Researcher: The target is lumazine synthase (6,7-dimethyl-8-ribityllumazine synthase) from Gemmatimonas aurantiaca.

Target sequence: MAEFSGEPRGEGRRIVVVASRFNEGVTVPLAEGAVSALVGKGVAFDNIDVLWVPGAWELPVAVRRALSSERYDAAVAVGAVIRGDTPHFDIVAGETARGLMEASRDFDVPVTLGLLTTDTLEQAEARAGGVHGNKGADAALAALEVLDLFDRALPANDYDEDGE

Starting minibinder: SDDDDFDDEAIERMLRAVPNPRAHLKSLRFQLRAIRDVYQKIITQGSDLSEAKVKELLTLIRRLKKEIKIQIRIIQ

This is the structural model for those sequences.
């Protein structure tokens, strides 16, 4: 039995961070944490793009559009959906996560989730650079780990060399 | 190195051409906060980054600070 795991190695990676503006007091720190983690692991600053969308509902379509450009090796989605903000909390949180998973599957590219779905604003703030860390940074590191895992254990084969 | 490639006049000319100066200032401040956080973690916790990469981060911090100062002056 062989076991593999990736390291969060950023050298040569091209990453898009897609961030919602809704709840900016939380989502700006999430996006900052994601960018900081990527740079801290060696992703070149010019290889990181940040796309701002109005809310969590728009995260999947923006990620999908970014991945269709083939400019990126992975996407990091950041946002916050707080139960008290909307009577549609379960729908927004669930369909956002589903849409992000579908984009990752359809493009065969890591799409990691820095989406906070919490009961309170305080819970979200604690995970956006507070006492419980930064979920945006965690999502960024996870993307790099998965990319490194694939390079080590599941490299692309020669059948993909035709580019079609 | 990239911080020695531009003078204040070249940077000002670029910044006067941006379509939305206040939005661009917000973007520059976001970039500086993210990169400064990286540097603080390197100082306090260490890093796997090469000395050359750390120097590039310092250069970027200096450039972002200069761009912010000039952008504020243009808006005023």
């Amino acid at each position: 039995m062989a076991e593999f795991s990736g390291e969060p190695r950023g050298e040569g990676r091209r990453i898009v961070v897609v961030a919602s503006r809704f709840n900016e007091g939380v989502t700006v720190p999430l996006a900052e944490g994601a960018v900081s983690a990527l740079v801290g692991k060696g992703v070149a600053f010019d290889n990181i793009d940040v796309l701002w969308v109005p809310g969590a509902w728009e995260l999947p379509v923006a990620v999908r559009r970014a991945l269709s450009s083939e400019r990126y090796d992975a996407a990091v989605a950041v946002g916050a959906v707080i139960r008290g903000d909307t009577p549609h909390f379960d729908i927004v949180a669930g369909e956002t996560a589903r849409g992000l998973m579908e984009a990752s599957r359809d493009f065969d590219v890591p799409v990691t989730l820095g989406l906070l779905t919490t009961d309170t604003l305080e819970q979200a703030e604690a995970r956006a650079g507070g006492v419980h860390g930064n979920k945006g940074a965690d999502a960024a590191l996870a993307a790099l780990e998965v990319l490194d895992l694939f390079d080590r254990a599941l490299p692309a084969n020669d059948y993909d060399e035709d580019g079609e | 190195s990239d911080d020695d490639d531009f003078d204040d006049e070249a940077i000002e000319r670029m910044l006067r051409a941006v379509p939305n100066p206040r939005a661009h200032l917000k973007s520059l401040r976001f970039q500086l906060r993210a990169i400064r956080d990286v540097y603080q973690k390197i100082i306090t916790q260490g890093s796997d980054l090469s000395e050359a990469k750390v120097k590039e981060l310092l250069t970027l911090i200096r450039r972002l600070k200069k761009e912010i100062k000039i952008q504020i002056r243009i808006i005023q």

Where is the site?

Modeller: Mainly along a target helix from Glu24 to Lys41, plus strand residues Val50 and Trp52 and loop residues Glu11, Gly42 and Phe45. All structures and binding effects here are computed, not measured.

Researcher: The first candidate combines N20D and V38L. Binder Asn20, in a loop, has no steady contact; Val38, in helix 2, meets target Ser36 and Val39. True or false: predicted binding weakens.

Modeller: True, greatly, and no reliable pose emerges. Leucine may crowd the interface, but the mutations can't be separated here. The start remains the working design.

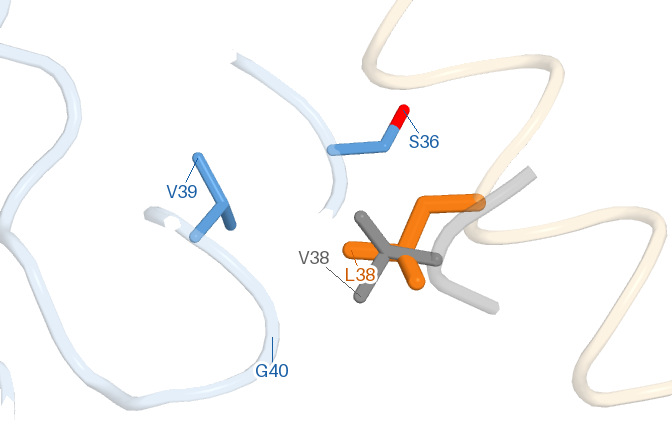
V38L near target Ser36, Val39 and Gly40, with the old side chain gray, the new orange and target residues blue. Dashes in these pictures mark polar contacts in a single prediction; the description keeps to bonds found in a majority of the models.

Researcher: Binder Asp37 hydrogen-bonds to target Ser36, while Ser47 grazes target Gly40 and Lys53 grazes target Glu11. Is predicted binding better with D37A, S47T and K53Q?

Modeller: Yes, better, and all three enter the working design. Gln53 hydrogen-bonds to Glu11, Thr47 still grazes Gly40, and Ala37 only brushes Ser36, which also loses its backbone hydrogen bond with binder Val38. The new bond may help, though no mutation earns sole credit.

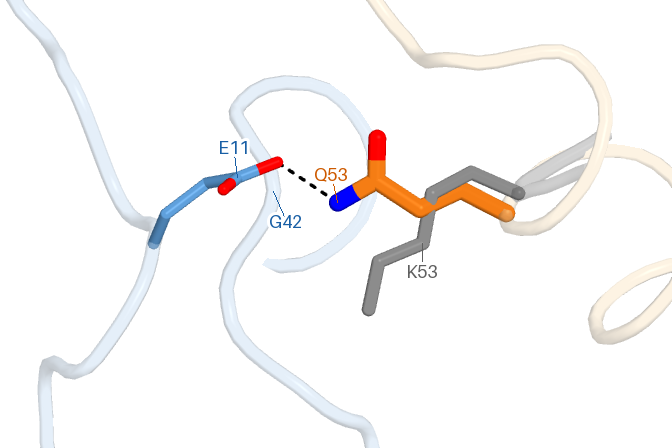
K53Q beside target Glu11 and Gly42.

Researcher: Binder Phe30 nestles among target Val28, Ala31, Glu32, Val35 and Trp52; Ile35 lies against target Val39 and Phe45. Say we introduce F30W and I35V. Predicted gain, loss or no real change?

Modeller: A large loss, with no dependable pose, so neither stays. Tryptophan could overfill its hollow, or the shorter valine could leave a gap.

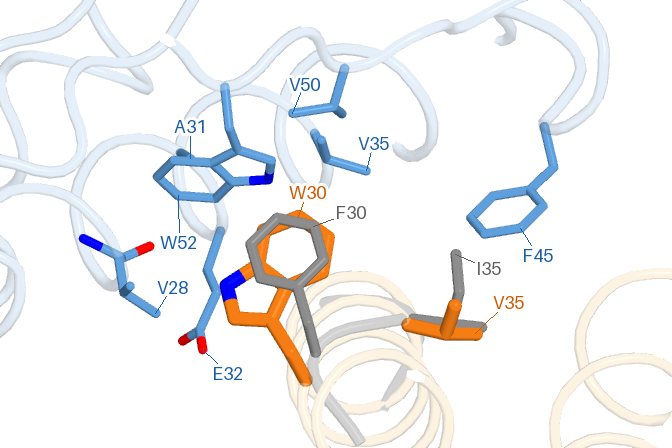
F30W and I35V laid onto the earlier pose, near target Val35, Phe45 and Trp52.

Researcher: Besides Phe30 in that hollow, binder Leu49 skims the target from Val39 to Gly42, and Leu60, in helix 3, rests on target Phe45. Assess whether F30K, L49M and L60K damage predicted binding.

Modeller: They do, severely, and are dropped. Placement becomes uncertain, plausibly because charged lysines replace side chains that cover greasy surface.

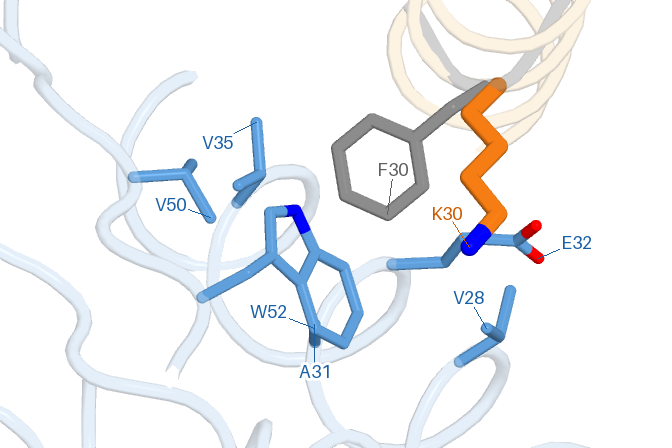
F30K laid onto the earlier pose, among target Val28, Val35 and Trp52.

Researcher: Binder Arg36, in helix 2, has no steady target contact. Would R36E help or hurt the modelled interaction?

Modeller: Help, and it is carried forward. Glu36 has no steady partner either, so contacts don't explain this. The charge reversal might suit a helix rich in arginine and lysine.

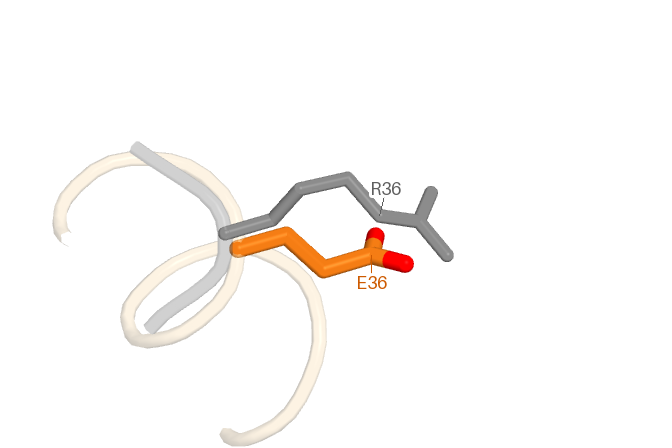
R36E, with no target residue close enough to draw.

Researcher: Binder Lys26 forms a salt bridge with target Glu24, and Ala37 brushes target Ser36. True or false: K26R with A37I lowers predicted affinity.

Modeller: False; it is roughly equal, so the working design stands. Arg26 loses the bridge, Ile37 settles against Ser36, and binder Phe30 reaches target Val50. These effects may cancel.

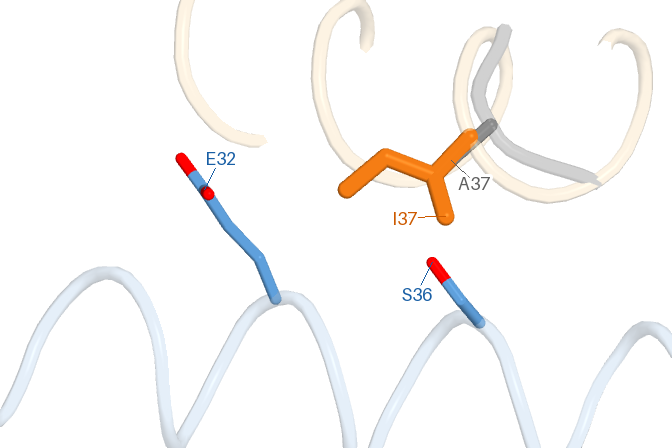
A37I beside target Glu32 and Ser36.

Researcher: Binder Val38 sits against target Ser36 and Val39. Is predicted binding better with V38L alone?

Modeller: No, far worse, so valine stays. Leu38 touches Val39 but not Ser36, and binder Ala34 loses its backbone hydrogen bond to Ser36. The longer side chain probably pries the helices apart, which could also explain the first candidate.

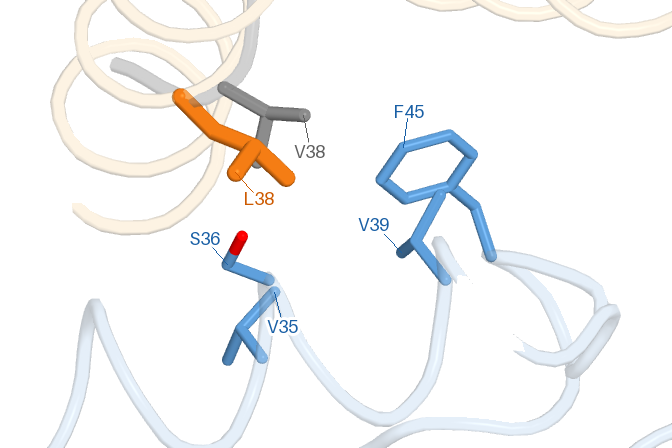
V38L near target Val35, Ser36 and Val39, with the old binder laid onto the new pose.

Researcher: Neither binder Gln45, in helix 2, nor Lys55, in helix 3, steadily touches the target. Say we make Q45E and K55R. What is predicted?

Modeller: No real change, and neither is adopted. Both stay clear of the target, which probably explains the indifference.

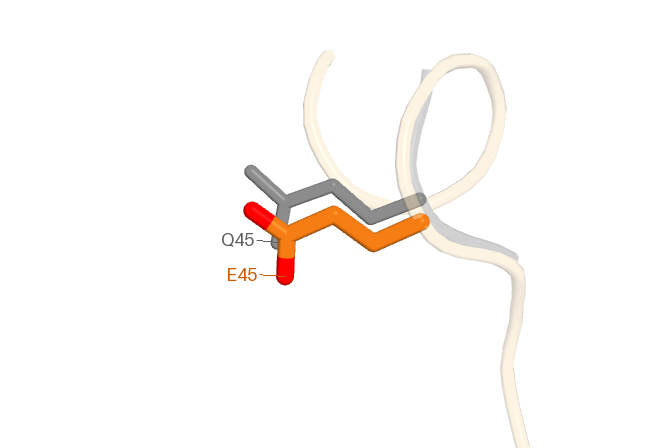
Q45E, with no target residue within drawing range.

Researcher: Binder Arg33 lies along target Glu32 and forms a salt bridge with it; Leu57 lightly touches target Val39. Assess whether R33M and L57F harm predicted binding.

Modeller: They do, badly, leaving no trustworthy pose, and both are discarded. Methionine cannot pair with the acid, and phenylalanine may be too bulky; either could be responsible.

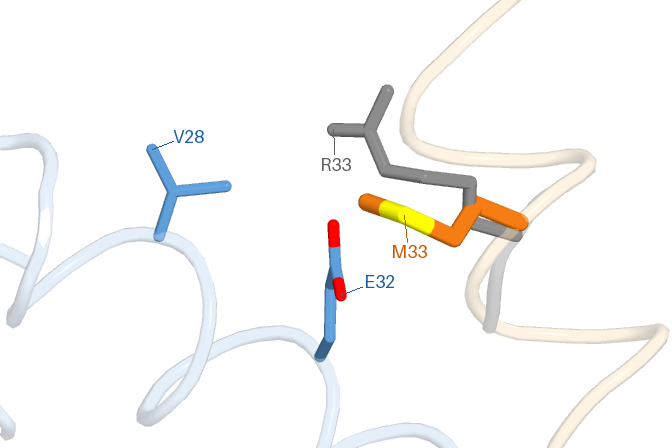
R33M laid onto the earlier pose, near target Val28 and Glu32.

Researcher: Binder Ala17, in helix 1, lacks steady contacts, and Leu60 rests on target Phe45. Would A17S and L60I help or hurt in the prediction?

Modeller: Help; both join the working design. Ser17 stays off the target, and Ile60 keeps the Phe45 contact. Isoleucine's branching may fit the ring better, but unchanged partners leave the cause open.

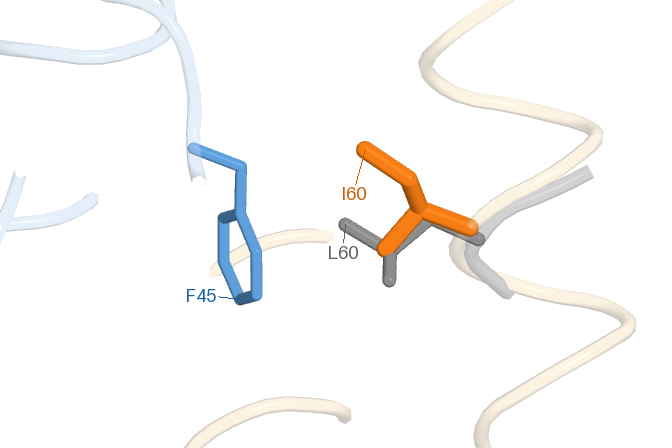
L60I against target Phe45.

Researcher: Binder Leu64, in helix 3, only grazes target Phe45. True or false: L64D weakens predicted binding.

Modeller: True, drastically, with no credible pose, so leucine stays. Aspartate brings charge to a hydrophobic patch near target Asp46 and is a poor helix former, so it could upset the interface or the fold.

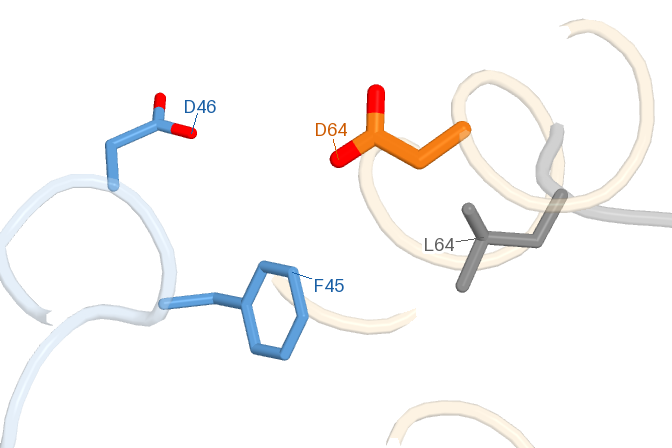
L64D near target Phe45 and Asp46.

Researcher: Binder Lys26 and Arg33 pair with target Glu24 and Glu32, and Leu49 skims the end of the target helix. Is predicted binding better with K26A, R33L and L49F?

Modeller: No, much worse, and none is kept. The pose is unresolved. Losing both salt bridges is a plausible cause, though the added ring could contribute.

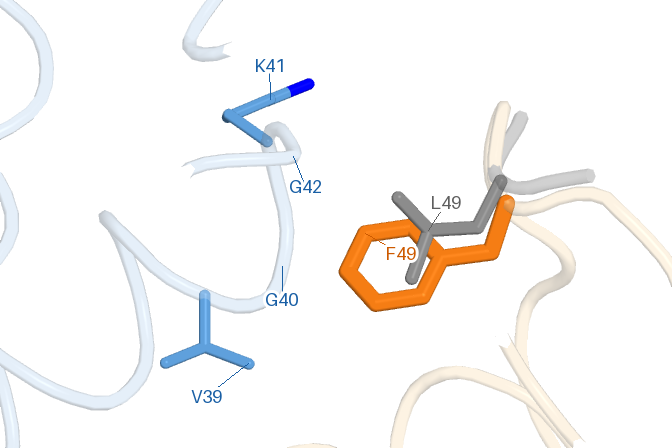
L49F laid onto the earlier pose, beside target Val39, Gly40, Lys41 and Gly42.

Researcher: Binder Phe30 now contacts target Ala31, Glu32, Val35 and Trp52. Say we make F30Y. Predicted gain, loss or neither?

Modeller: A large loss, without a convincing pose, so phenylalanine stays. Tyrosine adds only a hydroxyl, suggesting that the hollow lacks room or a hydrogen-bond partner for it.

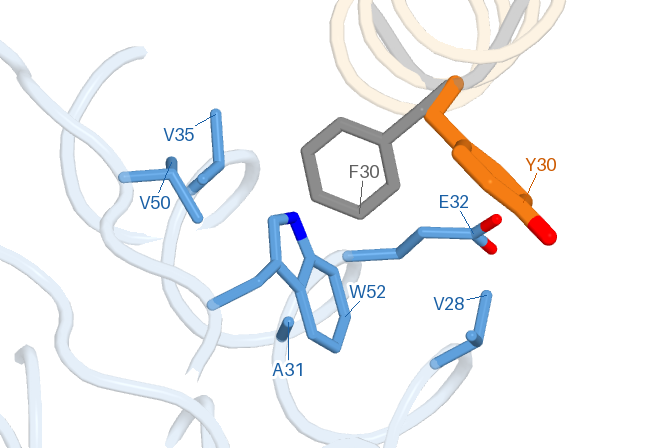
F30Y laid onto the earlier pose, among target Ala31, Val35, Val50 and Trp52.

Researcher: Binder Leu49 skims target Val39 through Gly42, while Arg63 and Leu64 graze target Phe45. Assess whether L49F, R63Y and L64I damage predicted binding.

Modeller: They do, heavily; no firm placement appears, and all are dropped. L49F recurs in another poor candidate, hinting that a ring fits badly there, but it always comes with other mutations.

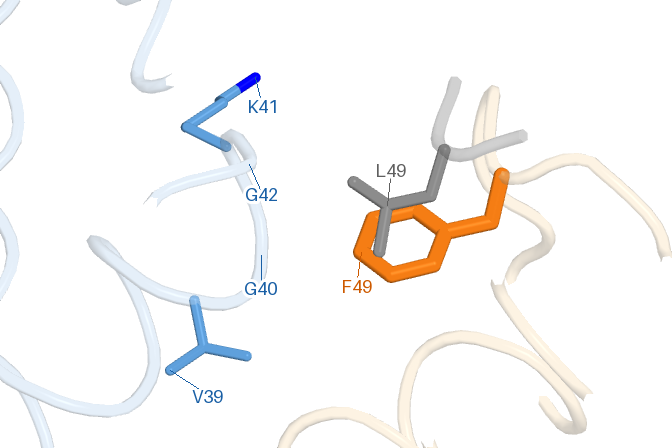
L49F beside target Val39, Gly40, Lys41 and Gly42.

Researcher: Binder Phe30 fills its hollow, and Ala34 touches target Val35 and makes a backbone hydrogen bond with target Ser36. Would F30K and A34M help or hurt predicted binding?

Modeller: Hurt, greatly, so neither is taken. The binder shifts: Lys30 keeps only target Trp52, and Met34 meets target Glu32 and Val35. Binder Lys26, Gln31 and Arg33 lose their bridge or packing with target Glu24, Phe45 and Glu32, respectively, and binder Glu56 nears the like-charged target Asp46. Losing the ring while adding bulk nearby probably unseats the helix.

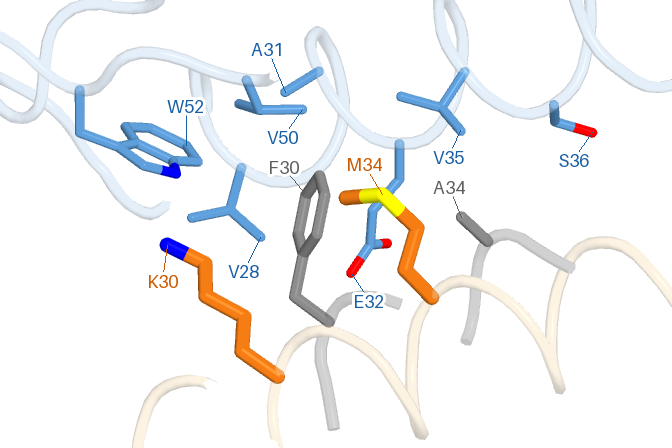
F30K and A34M near target Glu32, Val35, Ser36 and Trp52.

Researcher: Again Phe30, with its contacts to target Ala31, Glu32, Val35 and Trp52. True or false: F30L binds less tightly in the prediction.

Modeller: True, though the drop is smaller than with tyrosine, and we keep phenylalanine. Leu30 retains only Glu32, while binder Val38 picks up target Gly40. Leucine is suitably nonpolar but seems too small to fill the hollow.

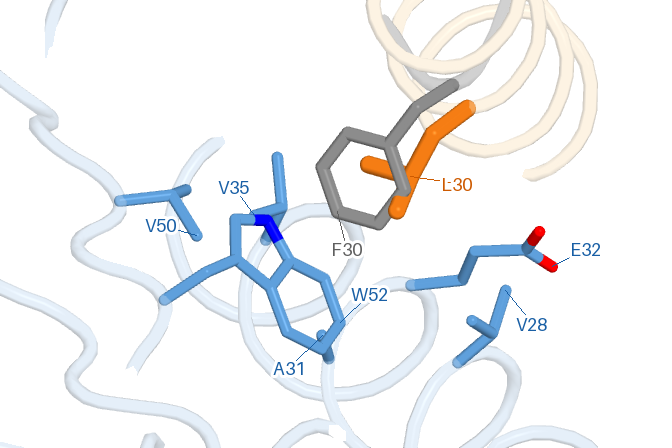
F30L among target Ala31, Glu32, Val35 and Trp52.

Researcher: Binder Ala34 and Val38 lie close against target Val35, Ser36 and Val39. Is predicted binding better with A34R and V38E?

Modeller: No, far worse, with no reliable pose, and both are set aside. Long, charged side chains probably cannot fit this tight, largely nonpolar seam.

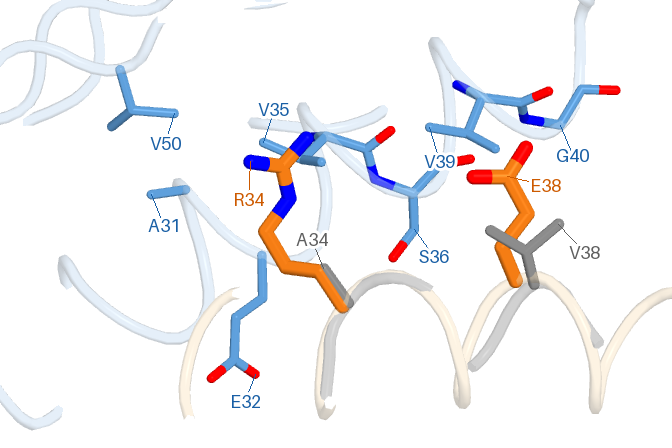
A34R and V38E laid onto the earlier pose, near target Val35, Ser36 and Val39.

Researcher: Which design is best overall?

Modeller: The working design, carrying A17S, R36E, D37A, S47T, K53Q and L60I. It is predicted to bind far better than the start, with a confidently modelled interface.

Final sequence: SDDDDFDDEAIERMLRSVPNPRAHLKSLRFQLRAIEAVYQKIITQGTDLSEAQVKELLTIIRRLKKEIKIQIRIIQ

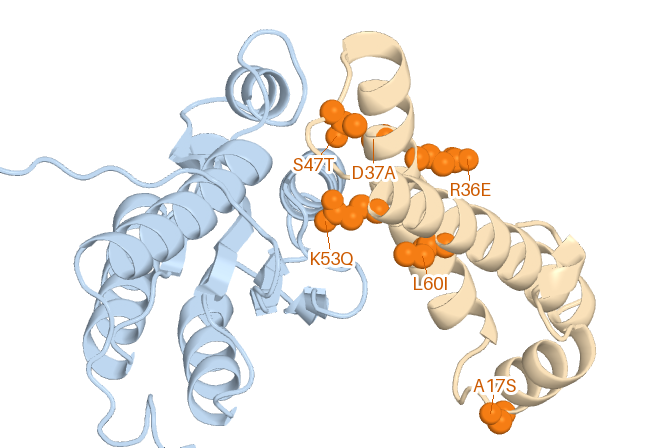
The final complex, target pale blue and binder pale orange, with side chains that differ from the start as orange spheres.

Researcher: What does this target want from a binder?

Modeller: The predictions favor phenylalanine at binder position 30, facing target Ala31, Val35 and Trp52, and small side chains at 34 and 38, alanine and valine, against the target helix. Target Phe45 is covered by binder Gln31, Ile35 and Ile60, with Leu64 nearby, and binder Leu57 meets target Val39.

Around that core, the favored design pairs binder Lys26, Arg33 and Gln53 with target Glu24, Glu32 and Glu11, though none is tested alone. Binder position 37 tolerates alanine or isoleucine in the combinations tried, and glutamate beats arginine at 36 without steady contact.

The predictions argue against a smaller or more polar residue at 30, leucine at 38 and aspartate at 64. Combined mutations also caution against extra bulk at 30, 34 or 49, and against any charge buried in the hydrophobic patches.